Substitutions in a minibinder against bacterial thiazole tautomerase

Target, thiazole tautomerase: MFPYGNMLAVTNRHLCDGPFLAQVERVAAKKPRGIILREKDLEASEYLELAEKVQKICRKYGVACILHSRIETAQRLACSAVHLPFSGFCSLSDKGNVLEGFDTVGVSVHSVKEAVAAERLGAGYVTAGHIFLTDCKKGLPAKGIPFLKNVCTAVRIPVYAIGGINPDNVKDVLDAGAAGFCVMSGIMRGPLWR

Starting minibinder, 78 residues: MNLEDKPYSEMSETEKKLYEVMSELKDFVAFEDDDDLKLGERLLKKLESIEVKTPEDKEVKALLREQIELYRENIRAR

A model of the two together, with the target as the first chain:
Amino acid sequence: MFPYGNMLAVTNRHLCDGPFLAQVERVAAKKPRGIILREKDLEASEYLELAEKVQKICRKYGVACILHSRIETAQRLACSAVHLPFSGFCSLSDKGNVLEGFDTVGVSVHSVKEAVAAERLGAGYVTAGHIFLTDCKKGLPAKGIPFLKNVCTAVRIPVYAIGGINPDNVKDVLDAGAAGFCVMSGIMRGPLWR
Amino acid sequence: MNLEDKPYSEMSETEKKLYEVMSELKDFVAFEDDDDLKLGERLLKKLESIEVKTPEDKEVKALLREQIELYRENIRAR
Repeated sequence: MFPYGNMLAVTNRHLCDGPFLAQVERVAAKKPRGIILREKDLEASEYLELAEKVQKICRKYGVACILHSRIETAQRLACSAVHLPFSGFCSLSDKGNVLEGFDTVGVSVHSVKEAVAAERLGAGYVTAGHIFLTDCKKGLPAKGIPFLKNVCTAVRIPVYAIGGINPDNVKDVLDAGAAGFCVMSGIMRGPLWR
Repeated sequence: MNLEDKPYSEMSETEKKLYEVMSELKDFVAFEDDDDLKLGERLLKKLESIEVKTPEDKEVKALLREQIELYRENIRAR
């Protein structure tokens, strides 16, 4: 059985063979820890419309709905959780109270130093990547399980591994001390893992 | 890159802009956005708009350009 309860699902509608919202609902039915609505190419109004529908699905299944980067949309929809790149998180933290309105702020980190800084600045969790090598990642080498272990040791907030995670390697991620992991392509395409 | 060794709060404005591009590229890699050439193109445009003056910043910009172009080539080769 794949450990969906430790998963943050990351959306990309372009990877879906069928209707996107149908796939989001199939994922939500597996009861992941949360669904991060990314969709970086949508205009703000299109993202807002999609986010309302995804929030409704997440509510139906009791799954956290996390909006990626779209702070104004999250505020407008009263969404309690957002996910930010490290640099954006640092910038908004410098502005004082913008992030205080959210119950959870997740932060993408790519070093132990960034993870420690994110925790110190009040991040609710971090994603640490990329852990495993993929075909399209030449030039940016995978950081591996040792990096993941170092991040998990350095911070007390939950750490979610990202990059190349599948049923064959997910046990190594959890054994390293991660609270969970992120998956995009493996849950956006076709049938979900058993 | 020496930029990763410096606390964000100690970075110059130019260094913060370069760091932002680096972070976005790493997110592309981590989130497997290999179908989105437009995001890669926007990132390259963002990088090229950053005016750099010191030899250190010029080296960082050149390395980031190389990495973004390699990433874009990998997307095209799929």

The site combines a pocket, where target V10 and I162 lie alongside R38, H68, H110 and H130, with several surrounding patches: helical residues F86, S87, K113 and E114, a loop running from T134 to L140, and a stretch from N12 to L15. The binder engages mainly through helix 1 and the acidic loop after it, while its N-terminal loop reaches target K113 and helix 3 meets target K138.

All structures here are computed, and each change in binding is a structure prediction model's assessment of the interface, not a measurement. Every candidate is built on and compared with the template, meaning the best design so far, and substitutions always refer to the binder.

1. D5E/L25V/L39V/Q67N is predicted to weaken binding. Binder E5 keeps the backbone hydrogen bond that D5 makes to target K113. The other substitutions all shorten side chains: V25 loses the packing against target L140, V39 a light touch on target K40, and N67 a light touch on target G139 and L140. Binder F28 gains a backbone hydrogen bond to target K137, but the lost reach plausibly outweighs it. No single substitution can be blamed, and the starting design remains the template.

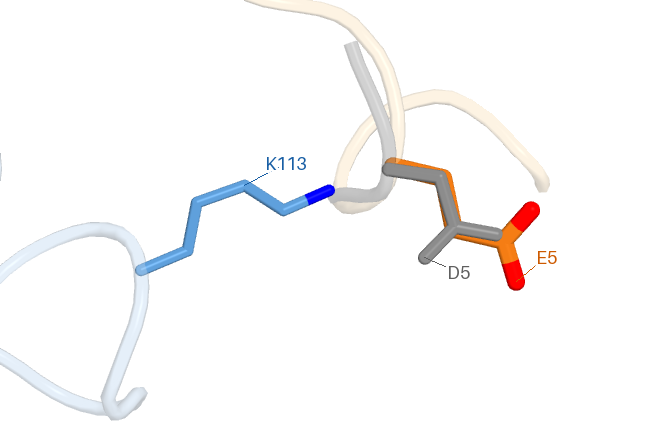
D5E beside target K113, with the old side chain in gray, the new one in orange and the target in blue. Throughout, dashed lines are the polar contacts of just the one model drawn; the discussion ignores those that don't recur across predictions.

2. With K26G, predicted affinity falls sharply. Binder K26, in helix 1, lies against target H110, and with glycine there the model cannot place the binder reliably. Glycine removes the packing surface of the lysine and also makes a helix more flexible, so either effect could contribute.

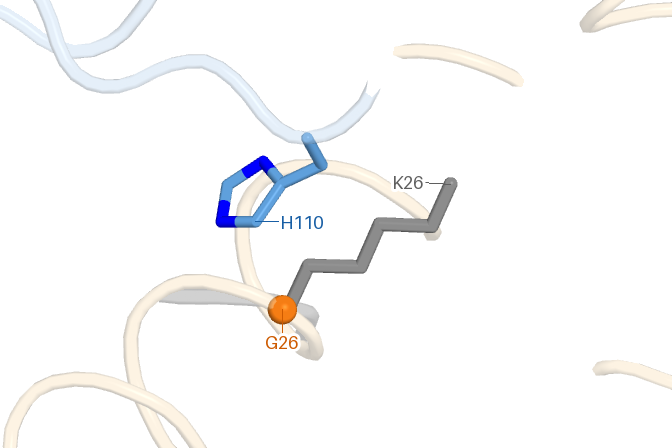
K26G shown with target H110.

3. D33P is predicted to be damaging. In the loop after helix 1, binder D33 forms a salt bridge with target R38, whereas proline only grazes target T134. Binder L70 also loses its packing against target K138. The missing charge pair is the simplest explanation, though proline's restricted backbone may reshape the loop too.

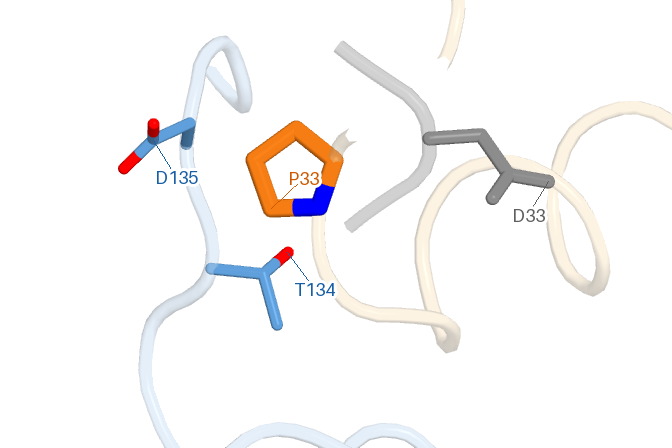
D33P near target T134 and D135, with the old binder superimposed on the new pose.

4. V29I is predicted to strengthen binding. Valine at this helix 1 position already contacts target H130 and L140. Isoleucine keeps both and adds packing and a backbone hydrogen bond to target K137. The neighbors adjust: binder L70 moves from target K138 to G139 and L140, binder N74 hydrogen bonds to the backbone of target K138, and binder L25 leaves target L140. One extra carbon seems to improve the fit against this whole loop, and the candidate becomes the template.

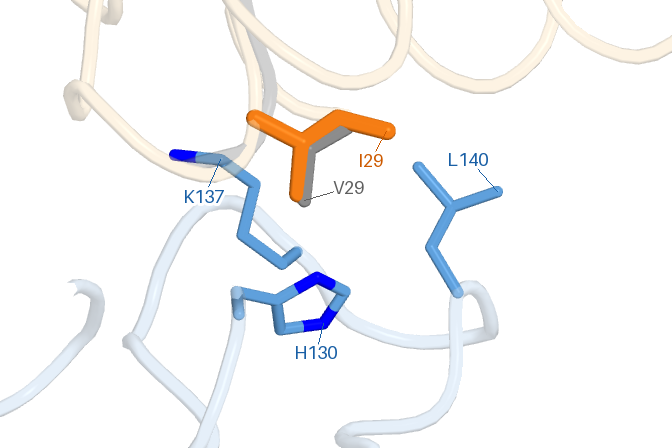
V29I among target H130, K137 and L140.

5. Y8V/I29D/A30F/D36R brings a large drop in predicted affinity. In the template, binder Y8 rests on target S87 and C90, binder I29 on target H130, K137 and L140, and binder A30 on target G129, H130 and I162. The candidate has no dependable pose to compare with these. A charge at position 29 and a bulky ring at 30 are reasonable suspects, but neither is isolated. D36R could in principle relieve repulsion from target D41, and any such benefit is hidden here.

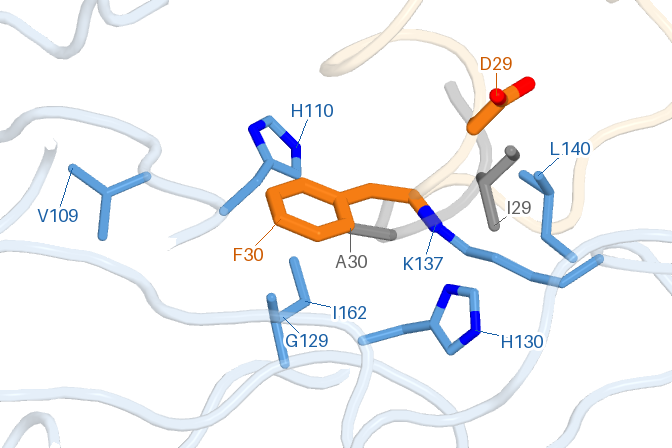
A30F and I29D with surrounding target residues, including H110, H130, K137, L140 and I162.

6. L70I is predicted to be tolerated, with no clear gain. Leucine in helix 3 contacts target G139 and L140, while isoleucine retains only L140. An equally sized hydrophobic side chain apparently serves about as well, and the template keeps L70.

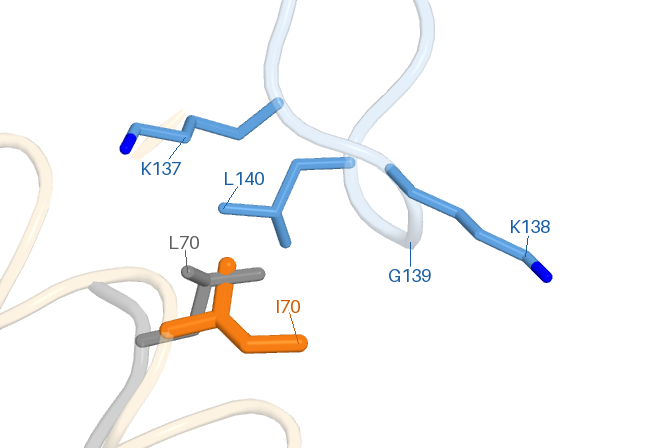
L70I next to the target loop from K137 to L140.

7. D27H is predicted to be severely damaging. Binder D27 hydrogen bonds to target H110 from helix 1, and the histidine variant yields no trustworthy binding arrangement. Histidine can also form hydrogen bonds, but a larger, mostly neutral ring probably cannot reproduce the geometry or charge of the short carboxylate.

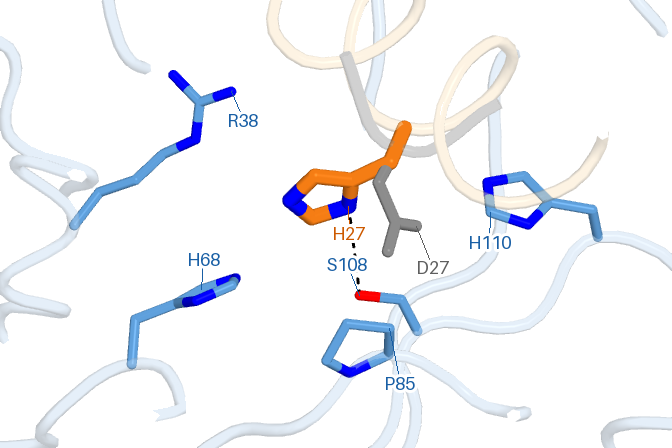
D27H with target R38, H68, P85, S108 and H110.

8. Predicted affinity rises with S23N. Serine in helix 1 only brushes target S87 and H110, while asparagine hydrogen bonds to the backbone of target S87 and to target E114. The amide extends farther than a hydroxyl and carries both donor and acceptor groups, which likely suits this polar patch. Although binder I29 loses its packing on target K137, N23 joins I29 in the template.

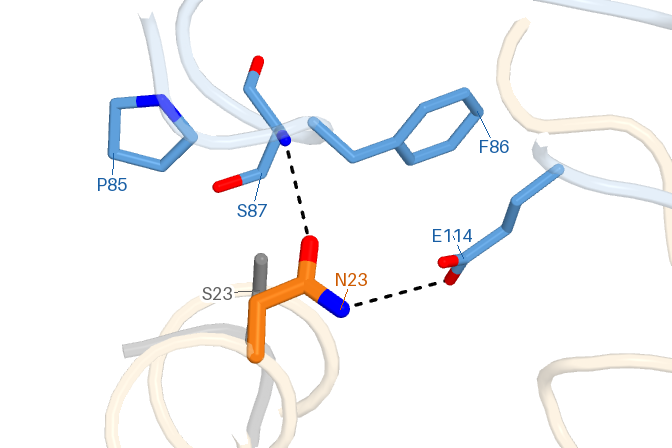
S23N beside target P85, F86, S87 and E114.

9. K26G, now on the template containing I29 and N23, is again predicted to weaken binding, though less drastically. This time a pose survives, with G26 making only glancing contact with target H110 and binder I29 regaining its packing on target K137. The improved contacts elsewhere may cushion the loss, which suggests that the cost of a substitution depends on its background. K26 stays.

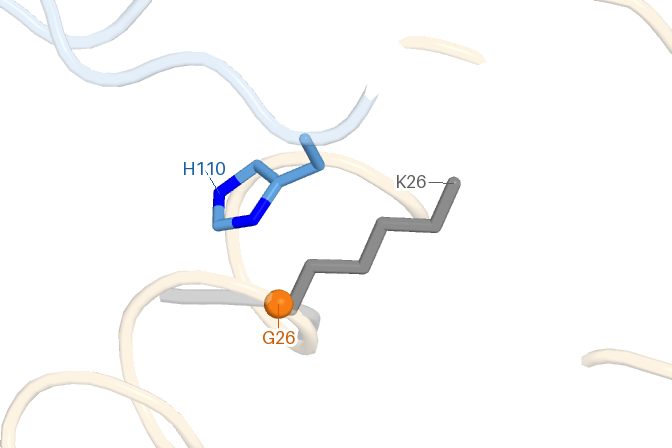
K26G and the neighboring target H110.

10. D35T leaves predicted affinity essentially unchanged. In the loop after helix 1, threonine preserves the aspartate's hydrogen bond to target N12 and adds packing against target H14 and L15. Meanwhile binder D36 comes close to the like-charged target D41, which may offset the new contacts. The substitution is not adopted here.

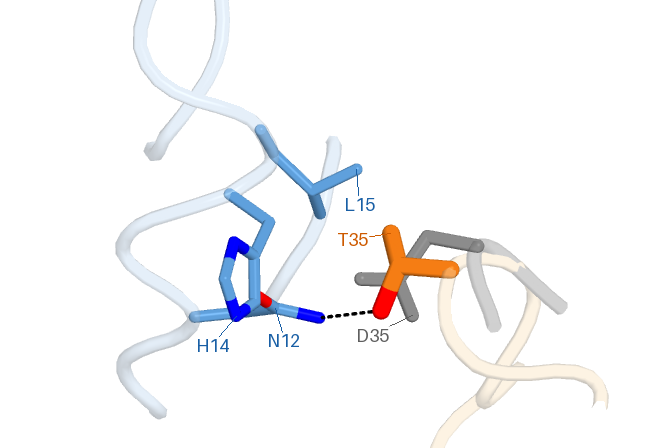
D35T alongside target N12, H14 and L15.

11. A30M lowers predicted affinity. Binder A30 sits against target H130, and methionine extends that helix 1 contact to target H110, G129 and I162. In addition, binder F31 reaches target M184, and binder D34 gains packing on target L15 and a salt bridge with target R189. These added contacts do not explain the decline. Crowding of a spot suited to a small residue is one possibility, consistent with the earlier candidate containing A30F.

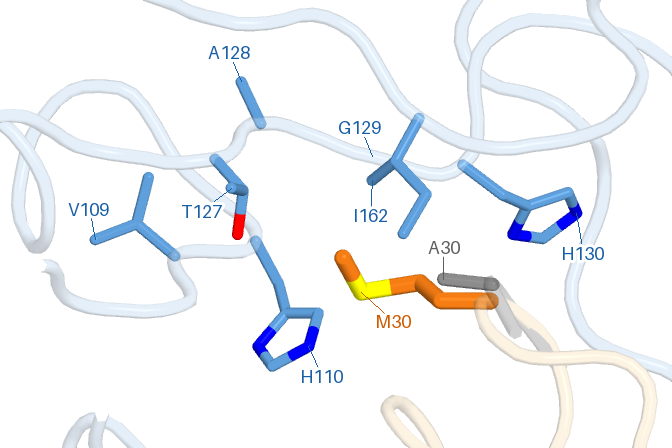
A30M amid target residues including H110, G129, H130 and I162.

12. The combination Y19F/E32K/L70V/R78A is predicted to be damaging. Without the tyrosine hydroxyl, binder F19 still packs against target F86, and now S87, but cannot hydrogen bond to target E114. Binder N23 loses its bond to that glutamate as well. Binder V70 no longer holds the target loop at K138 to L140, and A78 gives up a salt bridge with target D135. Binder K32 gains a hydrogen bond to target T134, and some new packing appears elsewhere, apparently too little to compensate. The individual effects cannot be separated.

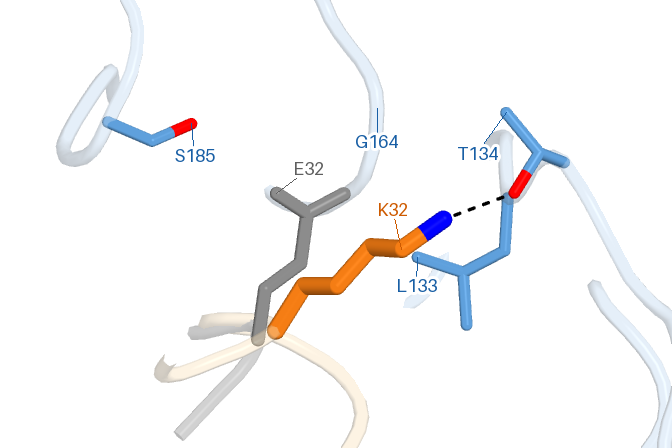
E32K with target L133, T134, G164 and S185.

13. F28L/D34Y/D35T/L70I is predicted to be advantageous. Binder D34 has no stable target contact, whereas Y34 lays its side chain against target C136. Binder T35 keeps the hydrogen bond to target N12 and adds packing on target L15. Binder L28 contacts target K40 as phenylalanine does, and binder I70 retains target K138 and G139 but not L140. Elsewhere, binder Y19, N23 and K26 gain contacts with target E114, S87 and L140, respectively, while binder N74 loses its bond to the backbone of target K138. Since D35T and L70I are each neutral on earlier templates, D34Y is an appealing explanation, but F28L or a joint effect remains possible. All four substitutions enter the template.

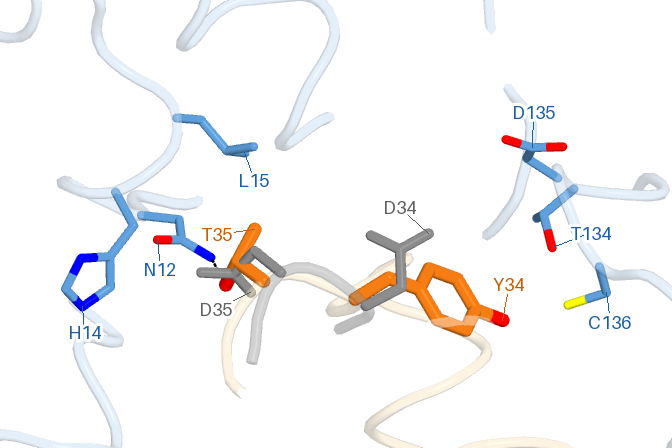
D35T and D34Y with target N12, H14, L15 and T134 to C136.

14. Predicted binding weakens with F31D. At the end of helix 1, binder F31 nestles against target V10, R38 and I162. Aspartate makes a salt bridge with target R38 and touches M184, but abandons V10 and I162. Binder E20, A30 and L39 also lose their packing on target S87, I162 and K40, respectively. A new charge pair seems a poor trade for an aromatic ring in a partly hydrophobic pocket, where a carboxylate would have to shed bound water.

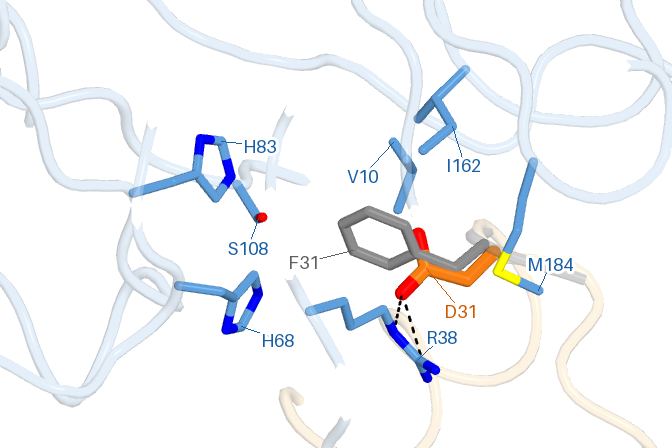
F31D among target residues including V10, R38, I162 and M184.

15. E20Q is predicted to be neutral. Glutamate in helix 1 lies against target S87, and glutamine touches it more lightly, while binder Y8 picks up a hydrogen bond to target S91. The negative charge at this position appears dispensable, but removing it offers no clear benefit, so E20 remains.

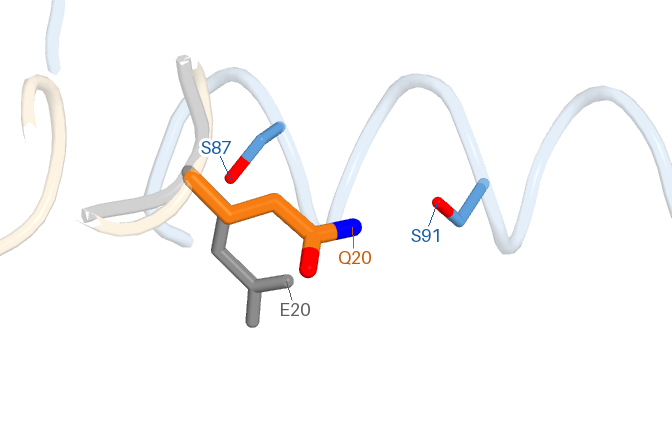
E20Q near target S87 and S91.

16. D27Y sends predicted affinity steeply down. It removes the aspartate that hydrogen bonds to target H110, and the model no longer settles on a credible complex. Together with D27H, this suggests that the position needs a compact acceptor, a negative charge or both. Because both replacements are rings, size and charge cannot be told apart.

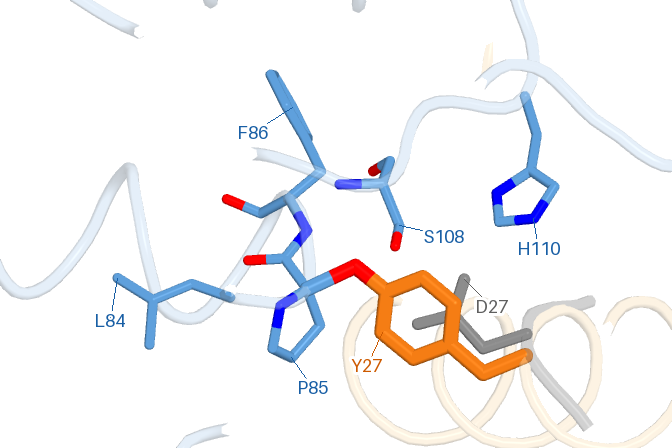
D27Y with target L84, P85, F86, S108 and H110.

17. F31Y is predicted to be tolerated, performing about as well as the template. Tyrosine keeps the packing on target V10, R38 and I162, adds target M184, and hydrogen bonds to target H68. Set against F31D, this points to the ring as the important feature. The new hydrogen bond may only repay the cost of taking a hydroxyl out of water, and F31 is retained.

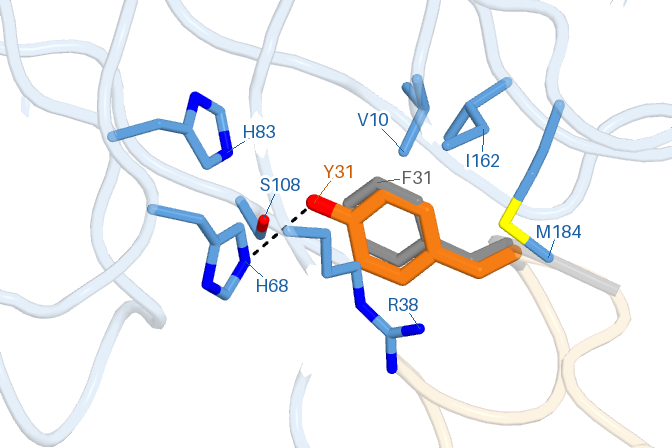
F31Y among target residues including V10, R38, H68, I162 and M184.

The best design overall is candidate 13, which carries S23N/F28L/V29I/D34Y/D35T/L70I relative to the start. It is predicted to bind far better than the starting design, and its interface is modelled with confidence.

Final sequence: MNLEDKPYSEMSETEKKLYEVMNELKDLIAFEDYTDLKLGERLLKKLESIEVKTPEDKEVKALLREQIEIYRENIRAR

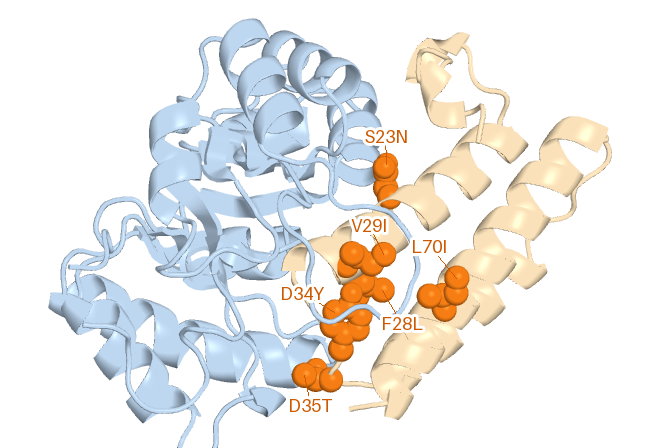
The final complex, with the target in pale blue, the binder in pale orange and side chains that differ from the start as orange spheres.

For this target, the predictions favor an interface built around binder helix 1. Its core is an aspartate at 27 to hydrogen bond with target H110, a lysine at 26 to pack beside it, a small residue at 30 against target H130 and I162, and phenylalanine or tyrosine at 31 in the pocket of target V10, R38 and I162. The individually supported gains are isoleucine at 29, against target H130 and L140, and asparagine at 23, bonding to target S87 and E114.

Beyond that helix, the predictions favor keeping binder D33 paired with target R38 and having leucine or isoleucine at 70 against the target loop around G139. Binder Y19 at target E114, Y34 at target C136 and T35 at target N12 and L15 belong to the best design, though any advantage they bring is seen only in combinations. The changes to avoid, on these predictions, are glycine at 26, rings at 27, bulk at 30, aspartate at 31, proline at 33, and shortening several contacting side chains at once.